Antibody mutations at the interface with a BrnT family toxin

The target is a bacterial toxin of the BrnT family. Its binding site spans strands bearing aromatic residues and an arginine, a hydrophobic stretch of helix, and loops rich in acidic side chains.

Target sequence: MMGIRFEWDETKSRENKRKHGVSFDEAQTVFLDENAIRYYDPDHSEDEDRFIMLGMSFKLRVLVVCHCYRLDDKIIRIVSARRANKKEAAVYPVRKPRCSQRG

The binder is an antibody Fv, starting from: VH: EVQLVQSGAEVKKPGSSVKVSCKASGYTFTSYDISWVRQAPGQGLEWMGEIDLINGNAYYAQKFQGRVTITADESTSTAYMELSSLRSEDTAVYYCARLSMSRNSLDYWGQGTLVTVSS VL: NFMLTQPHSVSESPGKTVTISCTRSSGKIRKRYLQWYQQRPGSAPTTVIYRGDNRPSGVPDRFSGSIDSSSNSASLTISGLKTEDEADYYCQSLDIDLQEKVFGGGTKLTVL

This is the structural model for those sequences.
Amino acid sequence: MMGIRFEWDETKSRENKRKHGVSFDEAQTVFLDENAIRYYDPDHSEDEDRFIMLGMSFKLRVLVVCHCYRLDDKIIRIVSARRANKKEAAVYPVRKPRCSQRG
Amino acid sequence: EVQLVQSGAEVKKPGSSVKVSCKASGYTFTSYDISWVRQAPGQGLEWMGEIDLINGNAYYAQKFQGRVTITADESTSTAYMELSSLRSEDTAVYYCARLSMSRNSLDYWGQGTLVTVSS
Amino acid sequence: NFMLTQPHSVSESPGKTVTISCTRSSGKIRKRYLQWYQQRPGSAPTTVIYRGDNRPSGVPDRFSGSIDSSSNSASLTISGLKTEDEADYYCQSLDIDLQEKVFGGGTKLTVL
């Protein structure tokens, strides 16, 4: 059924909400957005790759969600989340998965 | 245990389309991306694109943008790759492969599907 | 946009050590995006190294990977070479700007 689960450090979620106004509970909803764009994040991580999901949350705002994959790809760990800035939001398309789409 | 079983070989005429299927078993289908990689006879590997099965969004190499469509049917655990406007240089073995995001690697591959484009 | 350049072929005797190089033409080669695949004749590829120097379960420890920042290259080293190691080997990395996976041209390893 649901083969992927989300996890995070609750202390970091509270700090992220205080700093950026975004909880990780909201951030996870970006992963259900069929128009979300996933990028490989070149930021340094010695132990794991990091990725960015740019997408619409259930609160109807475009977020930048930094995440990684754990436990043989069964878990998405949310590391940080924030609202997209103007330039980033402009990249977010309203598109379906088709050959004419861009990432 | 993990298996990716692809549809059989196809012979196509130039200008037509081909759709190759890739049926997954032995794991939770929506937990991994499926990538498509082709290999022309005697040549190297070439990445075509992939599909994110959490949200259904597909990503394509620039070279194939506009000619390739990658889709999936969650109910049958099957991914598809359709390549249109076929030319003789599209003759290749087409592979599906499961992408592990934590490893950044294609960790399980289908057996390959030979598509021959000839007049 | 970059290329991953591999030697077209290498050969070595059983029991010896061979090293296959993979040089990135522009931009920094990054360990975490660097994989090696083995393809035996008539078969699909299999992963032998992921993220620069990690072996999947079932891959013998005589396979190892490394990165050399000064030459902007990766290496696959196979020690104790066996006849079953005869195969084509591909490195693979990621083009961050295009968000595309890029394969090297491949190296045919002959075990004589």
């Amino acid at each position: 059924m649901m083969g992927i689960r989300f996890e995070w450090d609750e202390t970091k979620s509270r700090e992220n909400k205080r700093k950026h106004g975004v909880s990780f509970d909201e951030a996870q909803t970006v992963f259900l957005d069929e128009n979300a764009i996933r990028y490989y994040d070149p930021d340094h991580s010695e132990d794991e790759d990091r990725f960015i999901m740019l997408g619409m949350s259930f609160k109807l705002r475009v977020l930048v969600v930094c995440h990684c994959y754990r436990l043989d790809d069964k878990i998405i760990r949310i590391v940080s989340a924030r609202r997209a800035n103007k330039k980033e939001a402009a990249v977010y398309p309203v598109r379906k998965p088709r050959c004419s789409q861009r990432g | 245990e993990v298996q990716l079983v692809q549809s059989g070989a196809e012979v196509k005429k130039p200008g037509s389309s081909v759709k190759v299927s890739c049926k997954a078993s032995g794991y939770t289908f929506t937990s991994y991306d499926i990538s498509w990689v082709r290999q022309a006879p005697g040549q190297g590997l070439e990445w075509m694109g992939e599909i994110d099965l959490i949200n259904g969004n597909a990503y394509y190499a620039q070279k194939f943008q506009g000619r390739v469509t990658i889709t999936a049917d969650e109910s049958t655990s099957t991914a598809y790759m359709e390549l249109s406007s076929l030319r003789s240089e599209d003759t290749a073995v087409y592979y599906c492969a499961r992408l592990s995001m934590s490893r950044n690697s294609l960790d399980y591959w289908g057996q390959g599907t030979l598509v021959t484009v000839s007049s | 946009n970059f290329m991953l350049t591999q030697p077209h072929s290498v050969s070595e005797s059983p029991g010896k050590t061979v090293t296959i190089s993979c040089t990135r033409s522009s931009g920094k080669i990054r360990k975490r995006y660097l994989q090696w695949y083995q393809q035996r004749p008539g078969s699909a590829p299999t992963t032998v190294i992921y993220r620069g120097d990690n072996r999947p379960s079932g891959v013998p420890d005589r396979f190892s990977g490394s990165i050399d920042s000064s030459s902007n290259s990766a290496s696959l080293t196979i020690s104790g070479l066996k006849t079953e190691d005869e195969a084509d080997y591909y490195c693979q990395s990621l083009d961050i700007d295009l968000q595309e996976k890029v394969f090297g041209g491949g190296t045919k390893l002959t075990v004589l």

Numbering runs sequentially along each chain rather than following an antibody scheme. Binder residues are marked VH or VL, and unmarked residues are the target's. Each design is compared with the parent, the best design so far. All structures and binding effects here come from computation, not experiment.

1. Is VL Y33L predicted to strengthen or weaken binding? It is predicted to strengthen it greatly, and this design becomes the parent. In CDR-L1, leucine rests against target Y40 as tyrosine did. VL K101 loses its hydrogen bond to Y40, but VL I96 now touches that residue, VL R30 meets P42, and VH N55 meets L32. A smaller side chain may let the surrounding loops settle more snugly.

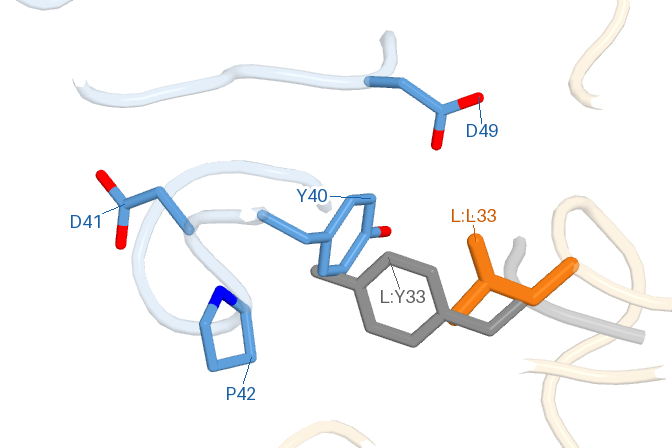
VL Y33L, with the old side chain in gray, the new one in orange, and target Y40, D41, P42 and D49 in blue. Each close-up shows one of several predicted models, with close polar atoms joined by dashes; some don't hold up in repeat predictions, and the text doesn't count them.

2. What does VH S102T do to predicted binding? Nothing notable, so the parent stays. In CDR-H3, threonine preserves serine's hydrogen bonding to target D73 and also bonds to its backbone, but gives up contact with Y69. The gain and loss may cancel.

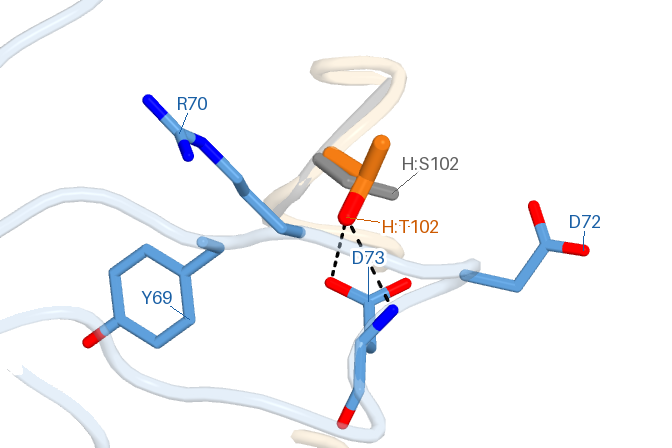
VH S102T beside target Y69, R70, D72 and D73.

3. Is it true that VH Y32R with VL L33I would leave binding unaffected? No, predicted binding drops sharply. In the parent, VH Y32 of CDR-H1 lies against target D73, and VL L33 against Y40. The variant cannot be placed reliably on the target, so there are no new contacts to interpret, and this design alone cannot assign blame to either mutation.

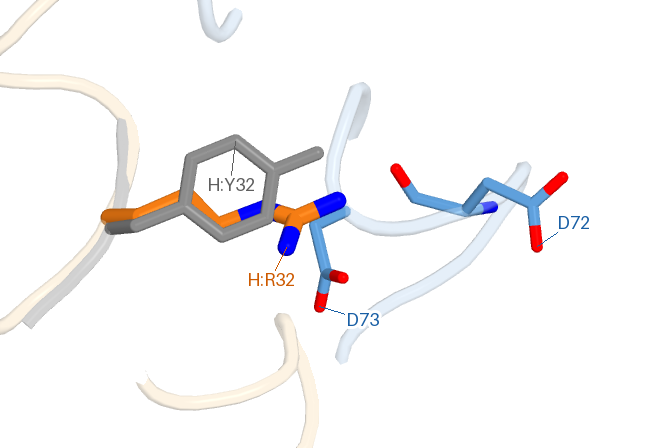
VH Y32R, overlaid on the parent's pose, near target D72 and D73.

4. Before VH Y32L goes on an order sheet, is it expected to hurt binding? Yes, predicted binding suffers badly. Leucine replaces the ring that lies against target D73, and the modelled complex becomes uncertain. With both arginine and leucine appearing in much poorer designs, a reasonable inference is that this position needs a flat aromatic surface.

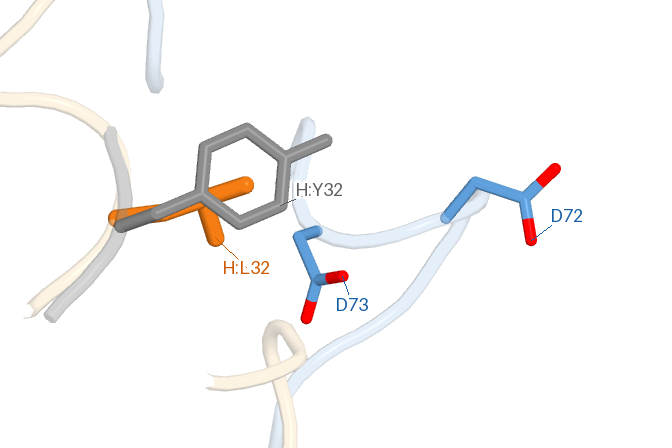
VH Y32L, superimposed on the parent's pose, with target D72 and D73.

5. Will VL R32G let the binder engage the target more strongly? No, less strongly, according to the prediction. This CDR-L1 arginine forms a salt bridge with target D49 and hydrogen bonds to the backbone of S45 and E46. Glycine only grazes D49. Elsewhere, VL R30 gains a bond to the P42 backbone, while VH T28 leaves G3. The acidic loop probably favors arginine's reach and positive charge.

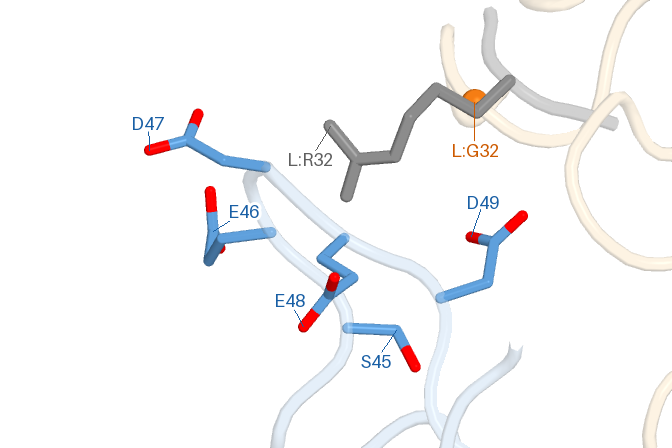
VL R32G beside the target loop from S45 to D49.

6. Is VH Y59D predicted to strengthen or weaken binding? It is predicted to weaken it. The CDR-H2 tyrosine lies along target I37 and R38 and hydrogen bonds to the backbone of A36 and R38. Aspartate trades all this for a salt bridge with K96, and VL R30 slips off P42. The new charge pair seems poor compensation for tyrosine's fit along the strand.

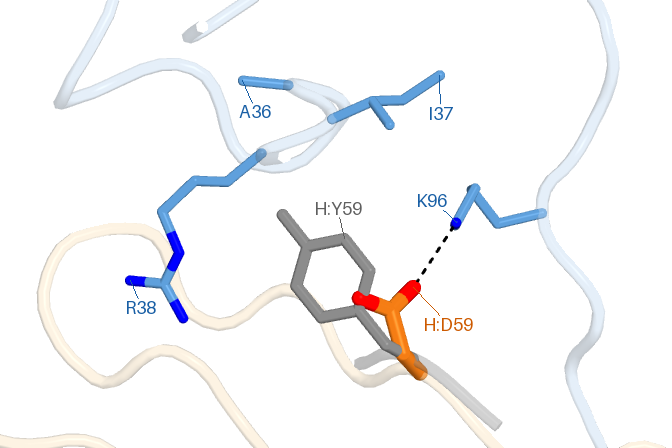
VH Y59D with target A36, I37, R38 and K96.

7. What do VH N55D and VH R103S together do to predicted binding? They weaken it severely, leaving no dependable model of the complex. In the parent, VH N55 of CDR-H2 touches target L32 and D33 and bonds to the latter's backbone, while VH R103 of CDR-H3 brushes D72. Both mutations make the binder more negative near acidic residues, so repulsion is plausible, though their effects cannot be separated.

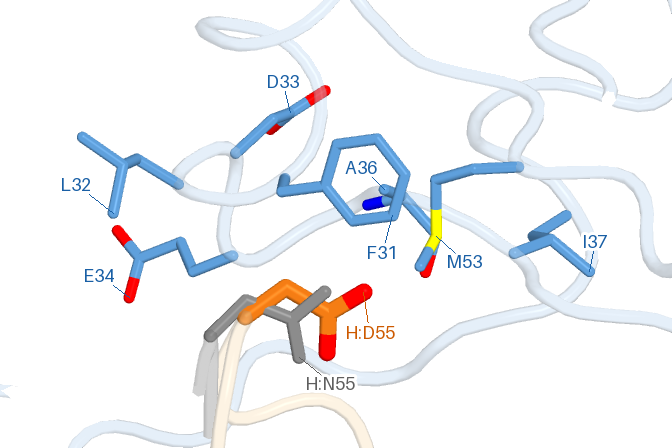
VH N55D, placed on the parent's pose, near target F31, L32, D33 and E34.

8. Is it true that VL L33V would leave binding unaffected? Yes, predicted binding is essentially unchanged, and the parent keeps leucine. Valine sits against target Y40 just as leucine does. Either compact aliphatic group appears to suit this spot better than the bulkier starting tyrosine.

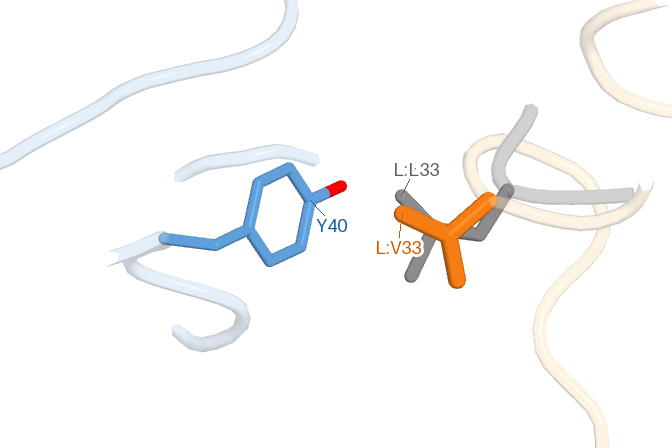
VL L33V next to target Y40.

9. Should someone ordering VH T30S expect it to hurt binding? No, it is predicted to be essentially neutral, and it is not carried forward. This CDR-H1 threonine only skims target M2 and G3, and serine still skims M2. The missing methyl group probably contributes little at the rim of the interface.

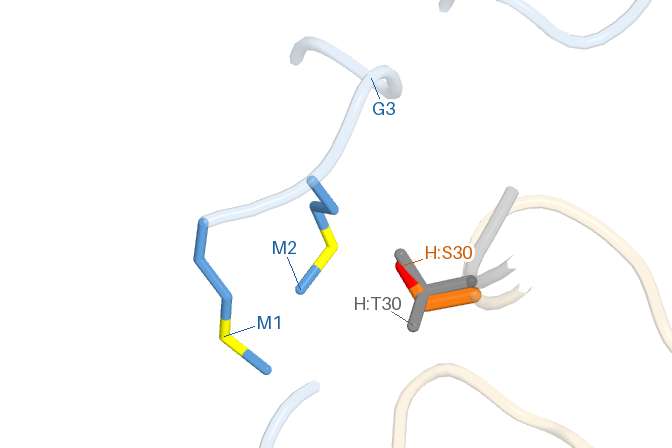
VH T30S near target M1, M2 and G3.

10. Will VH I54L with VH Y59F give a stronger hold on the target? No, the predicted hold is weaker. In CDR-H2, leucine retains isoleucine's contacts with target M2 and F31 but exchanges I4 for L32. Phenylalanine, lacking tyrosine's hydroxyl, loses the backbone bonds to A36 and R38 and makes no lasting contact. That echoes VH Y59D, although either mutation could be responsible here.

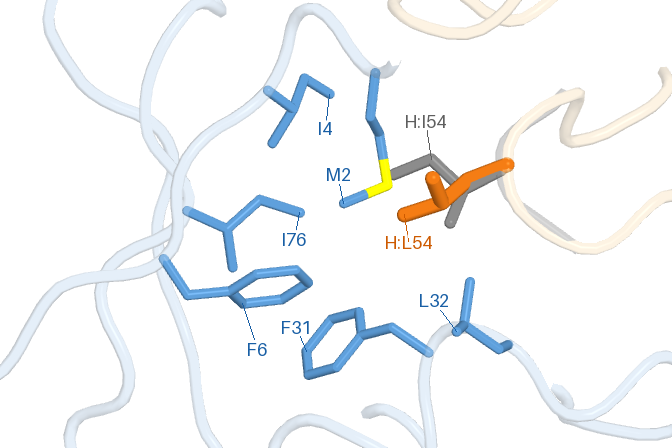
VH I54L among target M2, I4, F31 and L32.

11. Is VH S102K predicted to strengthen or weaken binding? It is predicted to weaken it. Lysine lies against target R70 and L71, abandoning serine's contact with Y69 and its hydrogen bonds to D73. VH S100 also loses its bond to D73, though VH Y32 gains contact with D72. Even beside an acidic loop, a small hydroxyl group seems to fit better than a long, positive side chain.

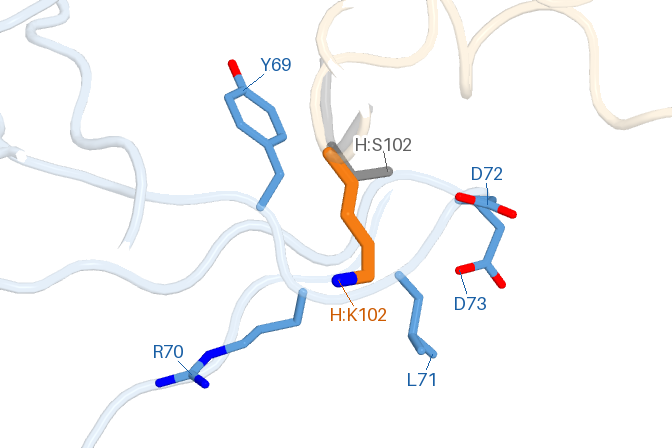
VH S102K alongside target Y69 through D73.

12. What does VH N57E do to predicted binding? It weakens it drastically. The CDR-H2 asparagine hydrogen bonds to the backbone of target A36, whereas the glutamate variant has no trustworthy bound structure. Extra length and a negative charge near E34 may be the trouble, but no modelled contacts confirm this.

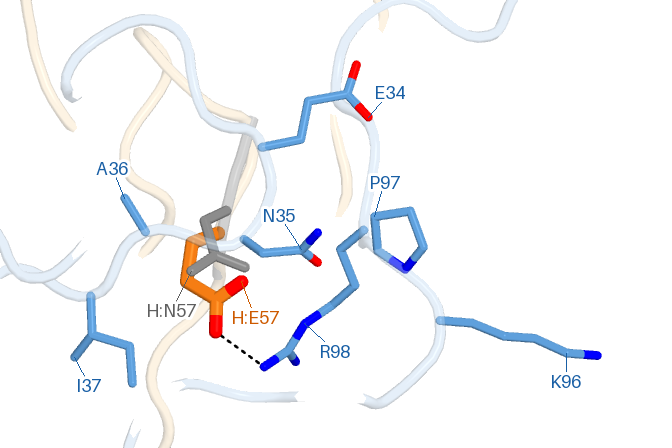
VH N57E with target E34, N35, A36 and K96.

13. Is it true that VH N57A with VH M101Q would leave binding unaffected? Yes, computed binding holds steady, and the parent stays. Alanine loses the backbone bond to target A36 and makes only glancing contacts. In CDR-H3, glutamine keeps methionine's contact with Y69 and its backbone bond to D73, but loses R38 and F51. VH N55 also gains E34, while VH S102 loses Y69. Both mutations may be tolerated, or one may offset the other.

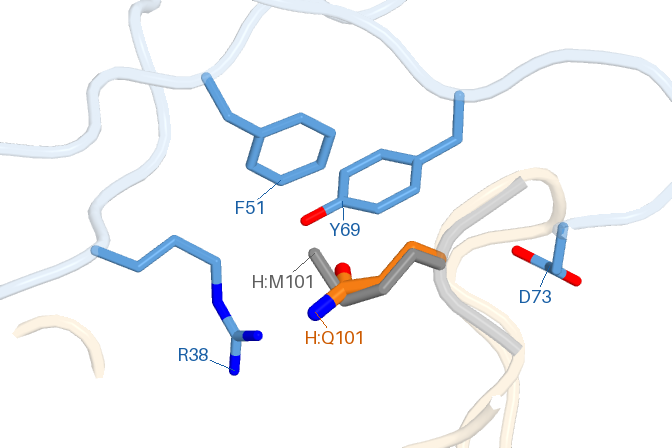
VH M101Q amid target R38, F51, Y69 and D73.

14. Before VH D52M is ordered, is it expected to hurt binding? No, it is predicted to help, and this design becomes the parent. The CDR-H2 aspartate's salt bridge with target R38 gives way to methionine lying against that arginine. VH N55 gains contact with E34, while VH Y59 stops packing against R38 and VL R30 against P42. With VH D33 and VH E50 already available to pair with R38, nonpolar cover may be worth more than another acid.

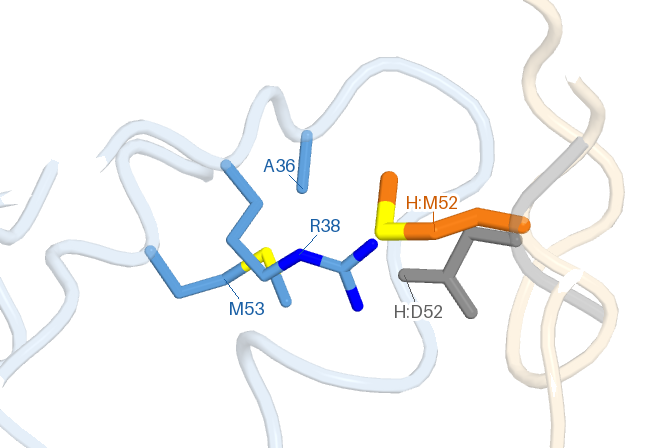
VH D52M beside target A36, R38 and M53.

15. Will VH S102T let this new parent engage the target more strongly? No, predicted binding is about as strong, and serine stays. Threonine again preserves the hydrogen bonds to target D73 and adds bonding to its backbone. The hydroxyl shared by both side chains is probably what matters.

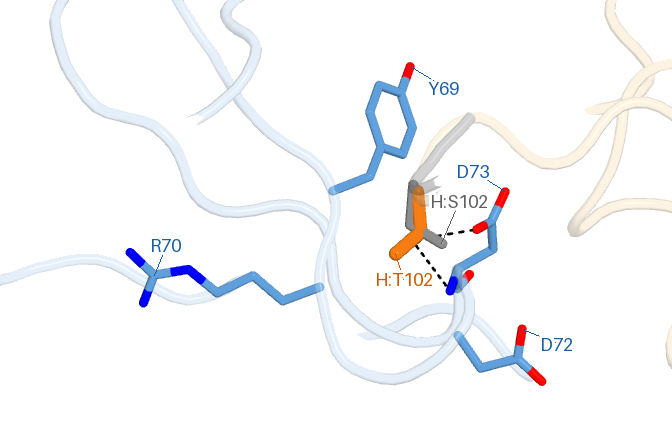
VH S102T with target Y69, R70, D72 and D73.

16. Is VH Y32F with VH N57A predicted to strengthen or weaken binding? The pair is predicted to strengthen it, and both mutations are kept. Phenylalanine stays against target D73 but loses tyrosine's bond to the D72 backbone. Alanine gives up asparagine's packing against E34 and bond to the A36 backbone, merely brushing both. VH N55 gains a bond to the F31 backbone and leaves E34, while VH I54 leaves F31. These contacts do not clearly explain the gain, and neither mutation can be credited alone.

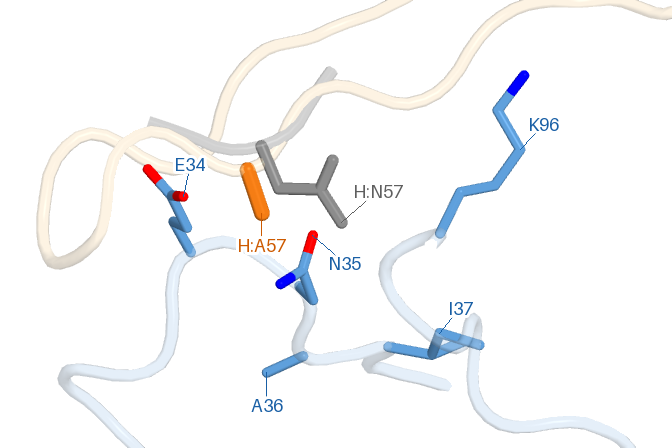
VH N57A near target E34, N35, A36 and I37.

The best design overall carries VL Y33L with VH Y32F, D52M and N57A. It is predicted to bind far better than the start, and its interface is modelled with confidence.

Final sequence: VH: EVQLVQSGAEVKKPGSSVKVSCKASGYTFTSFDISWVRQAPGQGLEWMGEIMLINGAAYYAQKFQGRVTITADESTSTAYMELSSLRSEDTAVYYCARLSMSRNSLDYWGQGTLVTVSS VL: NFMLTQPHSVSESPGKTVTISCTRSSGKIRKRLLQWYQQRPGSAPTTVIYRGDNRPSGVPDRFSGSIDSSSNSASLTISGLKTEDEADYYCQSLDIDLQEKVFGGGTKLTVL

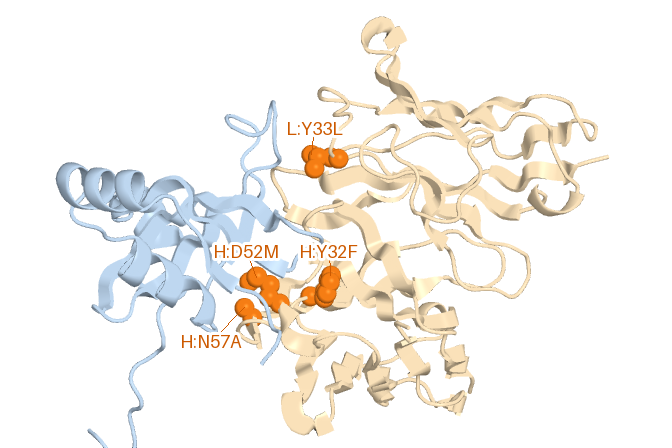
The final complex, with the target in pale blue, the binder in pale orange, and side chains that differ from the start as orange spheres.

The predictions favor aliphatic side chains around target Y40, with leucine or valine at VL 33 alongside VL L94 and VL I96. At R38 they favor a mixture of charge and nonpolar cover: salt bridges from VH D33 and VH E50, and methionine at VH 52. VH M101 adds contacts with R38, F51 and Y69. Target D73 is best served by an aromatic ring at VH 32 and serine or threonine at VH 102, supported by VH S100, while D49 pairs with VL R32 and VL R51. In CDR-H2, the favored design keeps asparagine at VH 55 for backbone hydrogen bonds, has a small residue at VH 57, and retains tyrosine at VH 59, although that tyrosine is not a prominent contact in the final model.

The predictions argue against tyrosine at VL 33, glycine at VL 32, leucine at VH 32, lysine at VH 102, and acids at VH 57 or VH 59. Arginine at VH 32, aspartate at VH 55 and phenylalanine at VH 59 also deserve caution, though each appears only alongside another mutation.